The surface this binder covers is a patch of β-strands and neighbouring loops on the C-terminal B3-like DNA-binding domain-containing protein of the bacterial type II restriction endonuclease NgoFVII family. The patch mixes isoleucines, a tyrosine and a histidine with acidic side chains, and lysines sit in an adjoining loop.

Target sequence: MPKKGDYFIVSLTKSNLSWGTNRHTDSRDKIDGEAYISIPREKAVQFEIYNSNKGKEGIGYNEFNATSDDGLLKVTVKVAGSTKANDVYAKNLQTSGDLKKLGVWFNQINAAVGDRIEVHWISSTDIILTKI

The binder is a 71-residue miniprotein that lays two helices against this surface.

Starting sequence: QLARYLSFYKELDENEQEHFLRELAEAEKNGGGPAVEKVIKRFALYEEIARRAERERRRQQAGSESERRRQ

Backbone model:
């Protein structure tokens, strides 16, 4: 399980940024894509970042309390894995519940393809997201 | 030495100290003063958020214990 001091840094891809969803300045009725942060497999293995196939769910297992360094995002995130039944290692990090909140934050910080995000564990249950 | 970072550096776990020093060295090499300041602020903020979360847990626990011990 992840612990204080564990971290990874990834560069954002087009897929991570919700396919370039058309933003409407006056509407939130529909956001077509979901945003996510990729988890490098070597880090998922090294830090034992497990999806629900490991048999446990919830905060400290496959969910974490996330805050952004700028204070604009405060949300529970969920880590999810491959569709393969026997793969216990998480592959993606996205918001729990409202799957569009991460995309909103990316827009607020003007995130673009190639920008780097650090995911840093400050405890076994809490992470900080930073565009570095 | 790390005197100007001492206020938070000693509070970092050993793994976090290694991460900080590596990021600091890279910032000095590639971006100079402004990049160095960003790294310092990032790690200071990590520790501040961690300390705030721990204080809140302790305060809530102390309050619950006080209520249960009411005579």
């Amino acid at each position: 399980m992840p612990k204080k001091g564990d971290y990874f840094i990834v560069s954002l891809t087009k897929s991570n940024l919700s396919w370039g969803t058309n933003r409407h300045t006056d509407s939130r009725d529909k956001i077509d894509g979901e945003a996510y942060i990729s988890i490098p497999r070597e880090k998922a293995v090294q830090f034992e970042i497990y999806n629900s196939n490991k048999g446990k769910e919830g905060i400290g297992y496959n969910e974490f309390n996330a805050t952004s360094d700028d204070g604009l995002l405060k949300v529970t995130v969920k880590v999810a894995g491959s569709t393969k039944a026997n793969d216990v290692y998480a592959k993606n990090l996205q918001t729990s519940g409202d799957l569009k909140k991460l995309g909103v934050w990316f827009n607020q910080i003007n995130a673009a393809v190639g920008d780097r995000i650090e995911v840093h564990w400050i405890s076994s249950t809490d992470i900080i997201l930073t565009k570095i | 030495q790390l005197a100007r970072y001492l206020s938070f550096y000693k509070e970092l776990d050993e793994n976090e100290q290694e991460h900080f020093l590596r990021e600091l060295a890279e910032a000095e090499k590639n971006g100079g003063g402004p990049a160095v300041e960003k790294v310092i602020k990032r790690f200071a903020l990590y520790e501040e958020i961690a300390r705030r979360a721990e204080r809140e847990r302790r305060r809530q626990q102390a309050g619950s214990e006080s209520e249960r011990r009411r005579q």

All structures here, and all outcomes judged from their interfaces, are computed rather than measured. Each variant is built on and compared with the reference, the best design so far.

The first variant changes binder Glu11 to Arg and Tyr46 to Val, and is predicted to impair binding severely. Glu11, in a loop, only grazes target Lys4. Tyr46, on helix 2, hydrogen bonds to target Glu118 and Thr130 and lies against His120 and Ile128. Valine has neither that reach nor a hydroxyl, which makes it the likelier culprit, but the edits are not separated and the model cannot place the variant reliably.

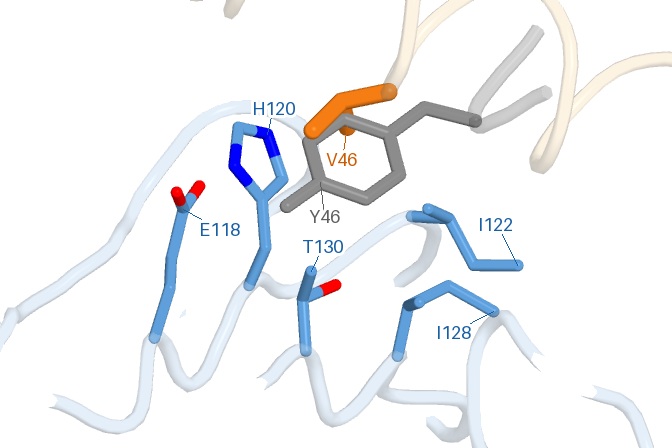
Binder Tyr46 to Val near target Glu118, His120, Ile128 and Thr130, with the old side chain gray, the new one orange and target residues blue. Only one of the repeated predictions is pictured each time, with dashes for its possible hydrogen bonds; a bond that most other predictions lack is treated as absent in the text.

With Glu16 to Gln and Ala50 to Val, the binder is far less likely to bind, by the model. Glu16, on helix 1, forms a salt bridge with target Lys4 and a hydrogen bond with His120, while Ala50, on helix 2, rests on target Ile122. No dependable pose emerges, so lost charge and added bulk both remain possible causes.

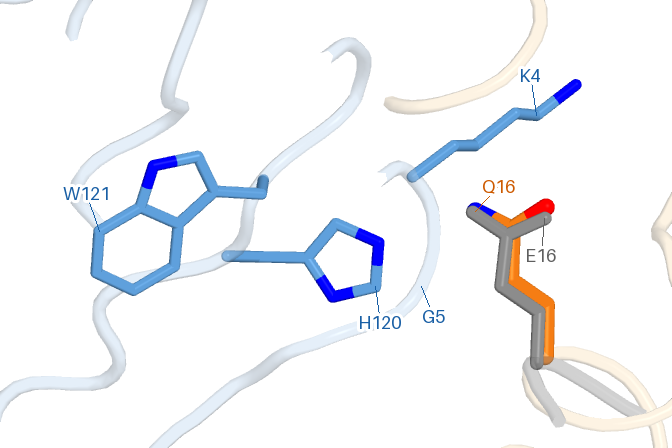
Binder Glu16 to Gln beside target Lys4, Gly5 and His120.

Changing binder Ala62 to Thr leaves predicted binding about the same. Neither side chain keeps contact with the target from this far along helix 2, and the edit is not kept.

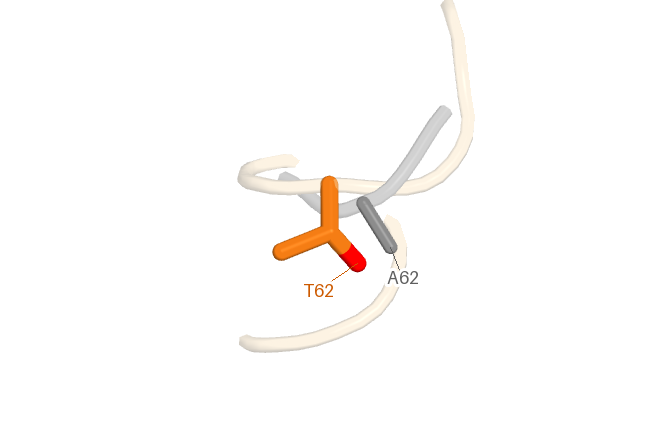
Binder Ala62 to Thr, with no target residue close enough to draw.

Binder Arg42 to Leu is predicted to impair binding greatly. From helix 2, the arginine forms a salt bridge with target Glu118 and lies across Thr130 and Ile132. Leucine is shorter and uncharged, and with it the binder's placement becomes uncertain. Hydrophobic character alone appears insufficient here.

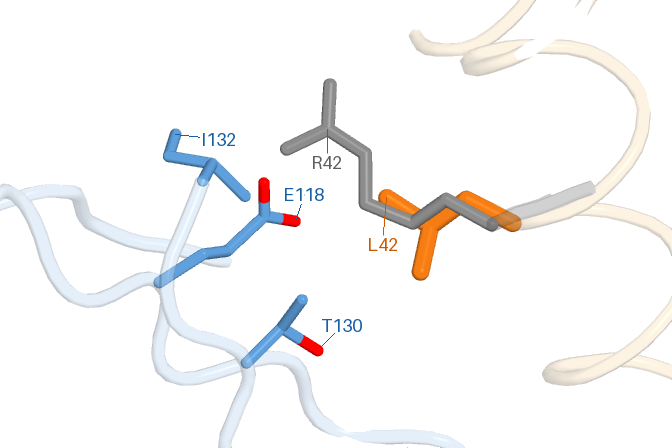
Binder Arg42 to Leu near target Glu118, Thr130 and Ile132.

Replacing Glu47 with Gly makes the binder less likely to bind, by the model. The glutamate pairs with target Lys4. Glycine removes that charge and may also loosen helix 2, and either effect could explain why the model finds no convincing pose.

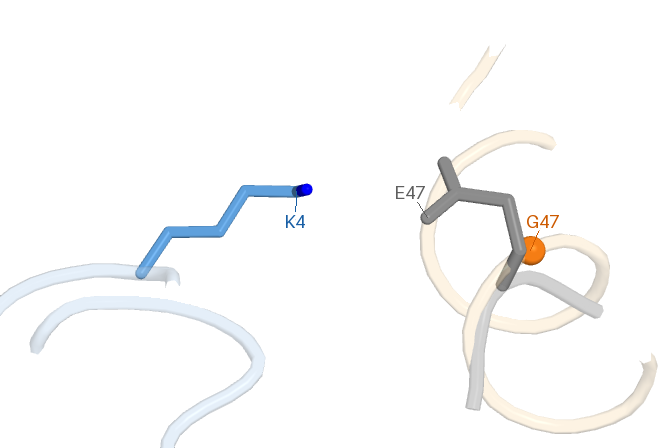
Binder Glu47 to Gly beside target Lys4.

Together, binder Arg22 to Leu and Arg42 to Phe are predicted to impair binding sharply. Arg22 only brushes target Tyr7, whereas the edit at position 42 gives up the salt bridge to target Glu118. The new contacts cannot be trusted, but the result fits a need for positive charge there.

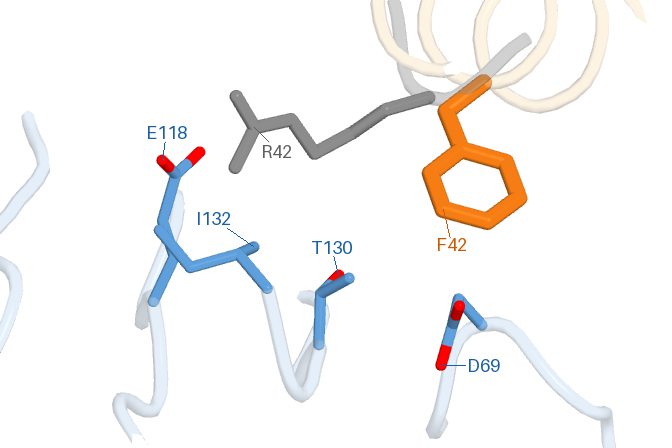
Binder Arg42 to Phe, laid onto the reference pose, near target Asp69, Glu118, Thr130 and Ile132.

Binder Tyr5 to Asn makes no appreciable difference to predicted binding. This loop position has no lasting target contact before or after, and the starting design remains the reference.

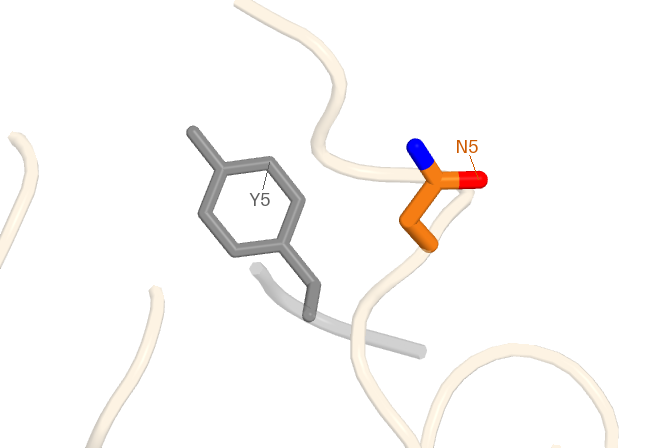
Binder Tyr5 to Asn, with the old binder laid onto the new pose and no target residue near enough to draw.

A variant combining Glu11 to Ala with Arg42 to Phe is much less likely to bind, by the model. It has no reliable pose. Since Glu11 hardly reaches target Lys4, suspicion again falls on position 42, where an aromatic ring cannot replace the charge pairing with target Glu118.

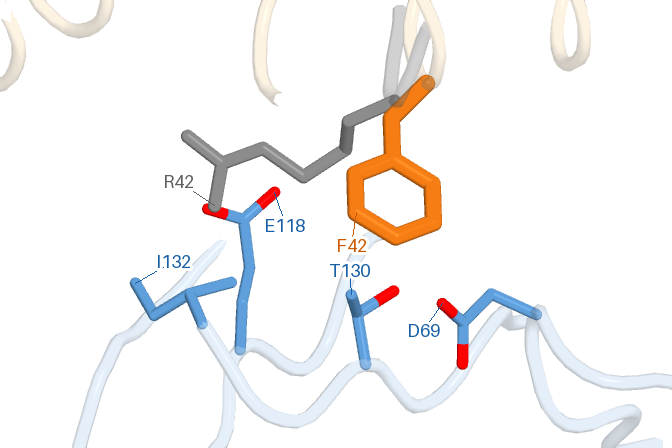
Binder Arg42 to Phe, overlaid on the reference pose, with target Asp69, Glu118, Thr130 and Ile132.

Binder Glu56 to Arg is predicted to improve binding, and this variant becomes the reference. The local contacts do not explain why: the glutamate on helix 2 has no steady partner, and the arginine sits near target Lys74, a like charge. Helix 1 does change its contacts, however. Binder Asn15 gains hydrogen bonds to the target's Lys4 backbone and to Asp6, and binder His19 takes over from Glu16 in bonding to target His120. The benefit may therefore be indirect.

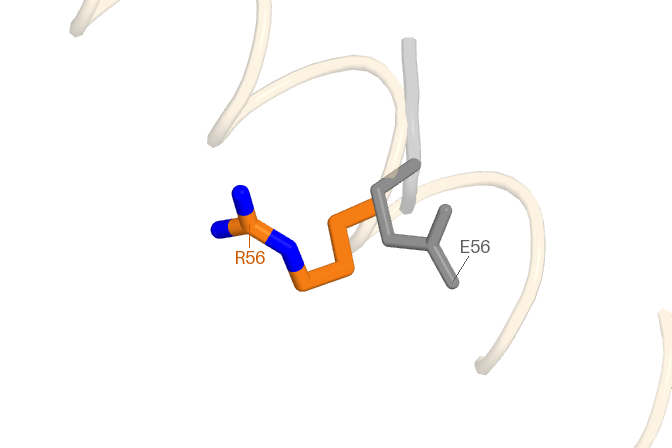
Binder Glu56 to Arg, with no target residue close enough to draw.

Pairing binder Leu21 to Glu with Glu47 to Ala is predicted to impair binding. Position 21, on helix 1, makes no steady target contact either way. Glu47 only skims target Lys4 in this reference, and alanine loses even that. Elsewhere, binder Glu16 regains target His120 and binder Ile49 meets target Ile122, but Asn15 loses its hold on target Lys4, Gly5 and Asp6, which may outweigh those gains.

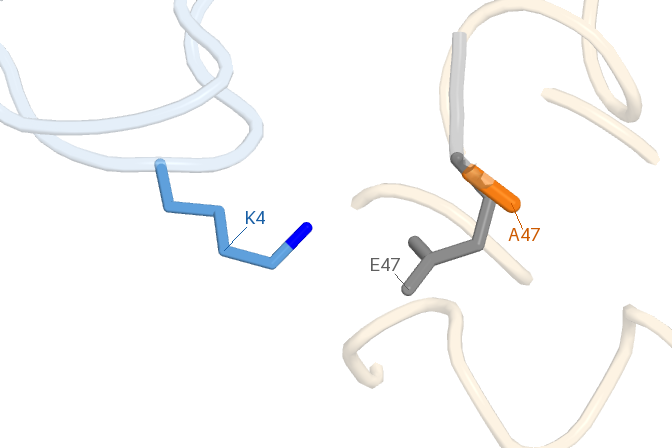
Binder Glu47 to Ala beside target Lys4.

Lengthening Asn15 to Gln leaves the binder less likely to bind, by the model. Asparagine hydrogen bonds to the target's Lys4 backbone and Asp6 while resting on Gly5. Glutamine carries the same amide one carbon farther out and bonds to target Lys3 instead, and binder His19 loses contact with target His120. In this setting the longer side chain seems to fit less well.

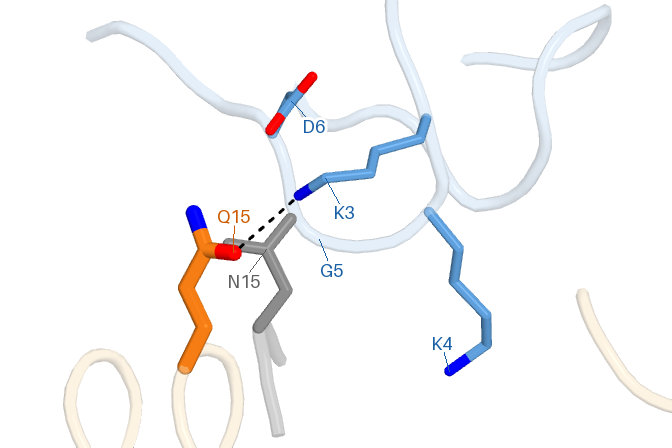
Binder Asn15 to Gln alongside target Lys3, Lys4, Gly5 and Asp6.

Binder Glu23 to Asp with Arg57 to Ser is predicted to impair binding heavily. Glu23, on helix 1, lies near the like charge of target Glu118, and aspartate keeps that charge while being less suited to a helix. Serine removes the salt bridge from Arg57 to target Asp126. Without a credible pose, neither edit can be singled out.

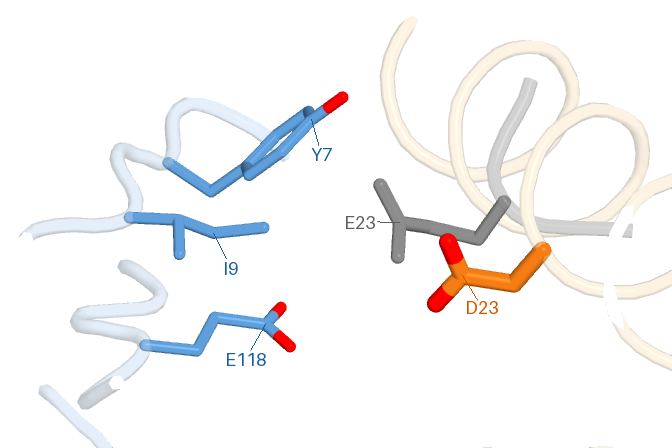
Binder Glu23 to Asp near target Tyr7, Ile9 and Glu118.

When Glu23 to Asp comes with Arg22 to Ile, the binder is again far less likely to bind, by the model. In this reference Arg22 hydrogen bonds to target Tyr7, which an isoleucine side chain cannot do, and the variant's pose is unresolved. Aspartate is the shared suspect in these two variants, though it is not tested alone.

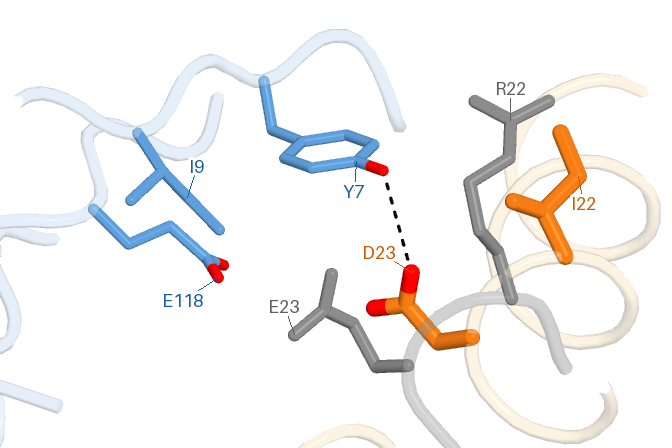
Binder Glu23 to Asp and Arg22 to Ile near target Tyr7, Ile9 and Glu118.

Combining binder Asp13 to Thr with Asn15 to Gln is predicted to improve binding, and both edits join Arg56 in the reference. Loop residue Thr13 settles against target Lys4, which the aspartate scarcely reaches in the previous reference. Gln15 now hydrogen bonds to the target's Gly5 backbone and Asp6. Binder Glu16 reclaims target His120 from His19, while the salt bridge from Arg57 to target Asp126 is lost. Because Gln15 alone is unfavorable, Thr13 makes the difference in its presence, perhaps by positioning the start of helix 1 to suit the longer amide.

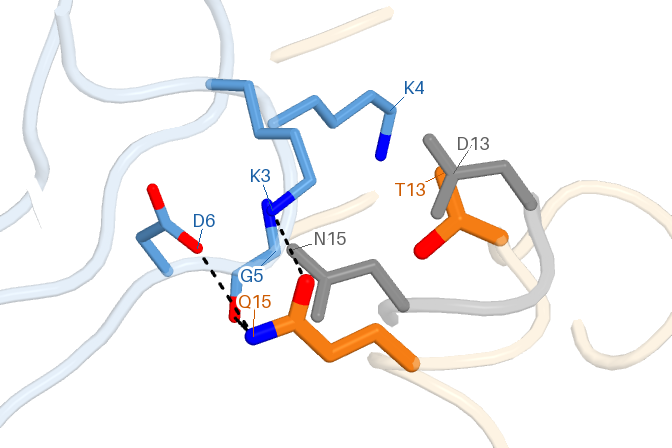
Binder Asn15 to Gln and Asp13 to Thr alongside target Lys3, Lys4, Gly5 and Asp6.

Changing binder Glu16 to Gln and Glu47 to Met is predicted to impair binding. Both glutamates form salt bridges with target Lys4. Gln16 still touches target Gly5 and bonds to His120, while Met47 makes only glancing contact with the lysine. That pattern points to the missing negative charge as the cost.

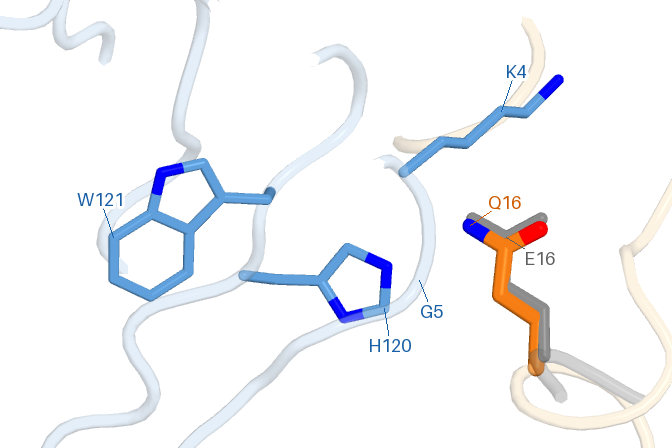
Binder Glu16 to Gln with target Lys4, Gly5, His120 and Trp121.

With Ile49 to Met and Arg55 to Glu, both on helix 2, the binder is more likely to bind, by the model, and both edits are kept. Ile49 lies against target Ile122 and Ile128, whereas methionine retains only Ile128. Position 55 has no steady target contact in either form. Binder Tyr46 also loses its hydrogen bond to target Thr130, and Ala50 leaves target Ile122. These contacts do not account for the gain, and neither edit can take sole credit.

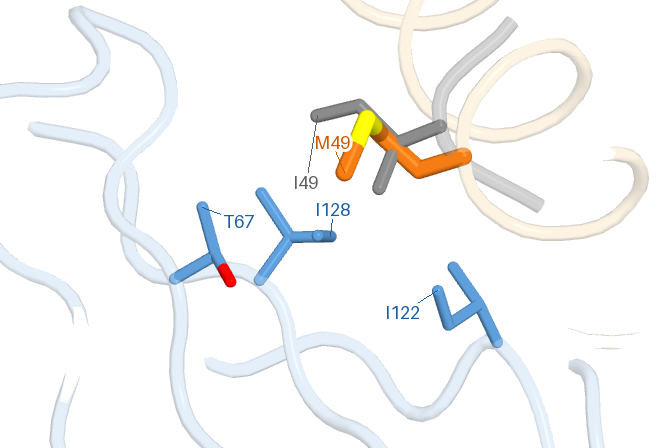
Binder Ile49 to Met near target Thr67, Ile122 and Ile128.

This variant is the best overall, carrying Asp13 to Thr, Asn15 to Gln, Ile49 to Met, Arg55 to Glu and Glu56 to Arg. By the model, it is far more likely to bind than the starting design, and its interface is predicted with confidence.

Final sequence: QLARYLSFYKELTEQEQEHFLRELAEAEKNGGGPAVEKVIKRFALYEEMARRAEERRRRQQAGSESERRRQ

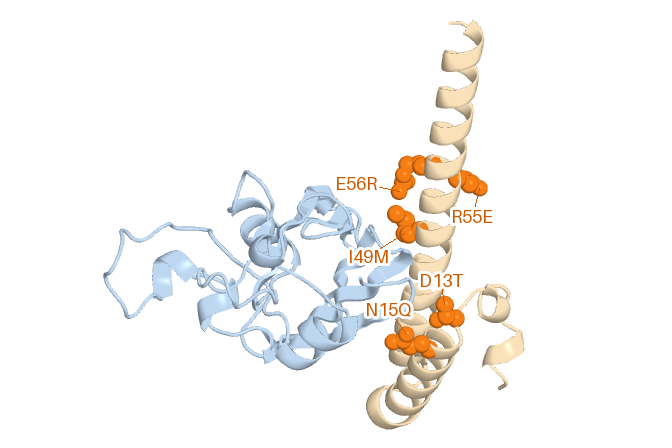
The whole final complex, with the target pale blue, the binder pale orange and side chains that differ from the start as orange spheres.

Against this target, the predictions favor a binder that surrounds target Glu118 with polar partners: a long, positive Arg42, along with hydrogen bonds from His19 and the aromatic Tyr46. They also favor acidic side chains at binder positions 16 and 47 to meet target Lys4. Nearby, Thr13 and Gln15 work as a pair along target Lys4 and Gly5. On helix 2, Tyr46 and the hydrophobic Met49 cover target Ile128, and Leu45 rests against target Asp69. Arg56 is favored too, as is Glu55 alongside Met49, though no direct contact explains either.

The clearest things to avoid, by these predictions, are a hydrophobic replacement for Arg42, glycine at position 47, and Gln15 without Thr13. Shrinking Tyr46, neutralizing Glu16 and shortening Glu23 to Asp also look unfavorable, although that evidence comes only from paired edits.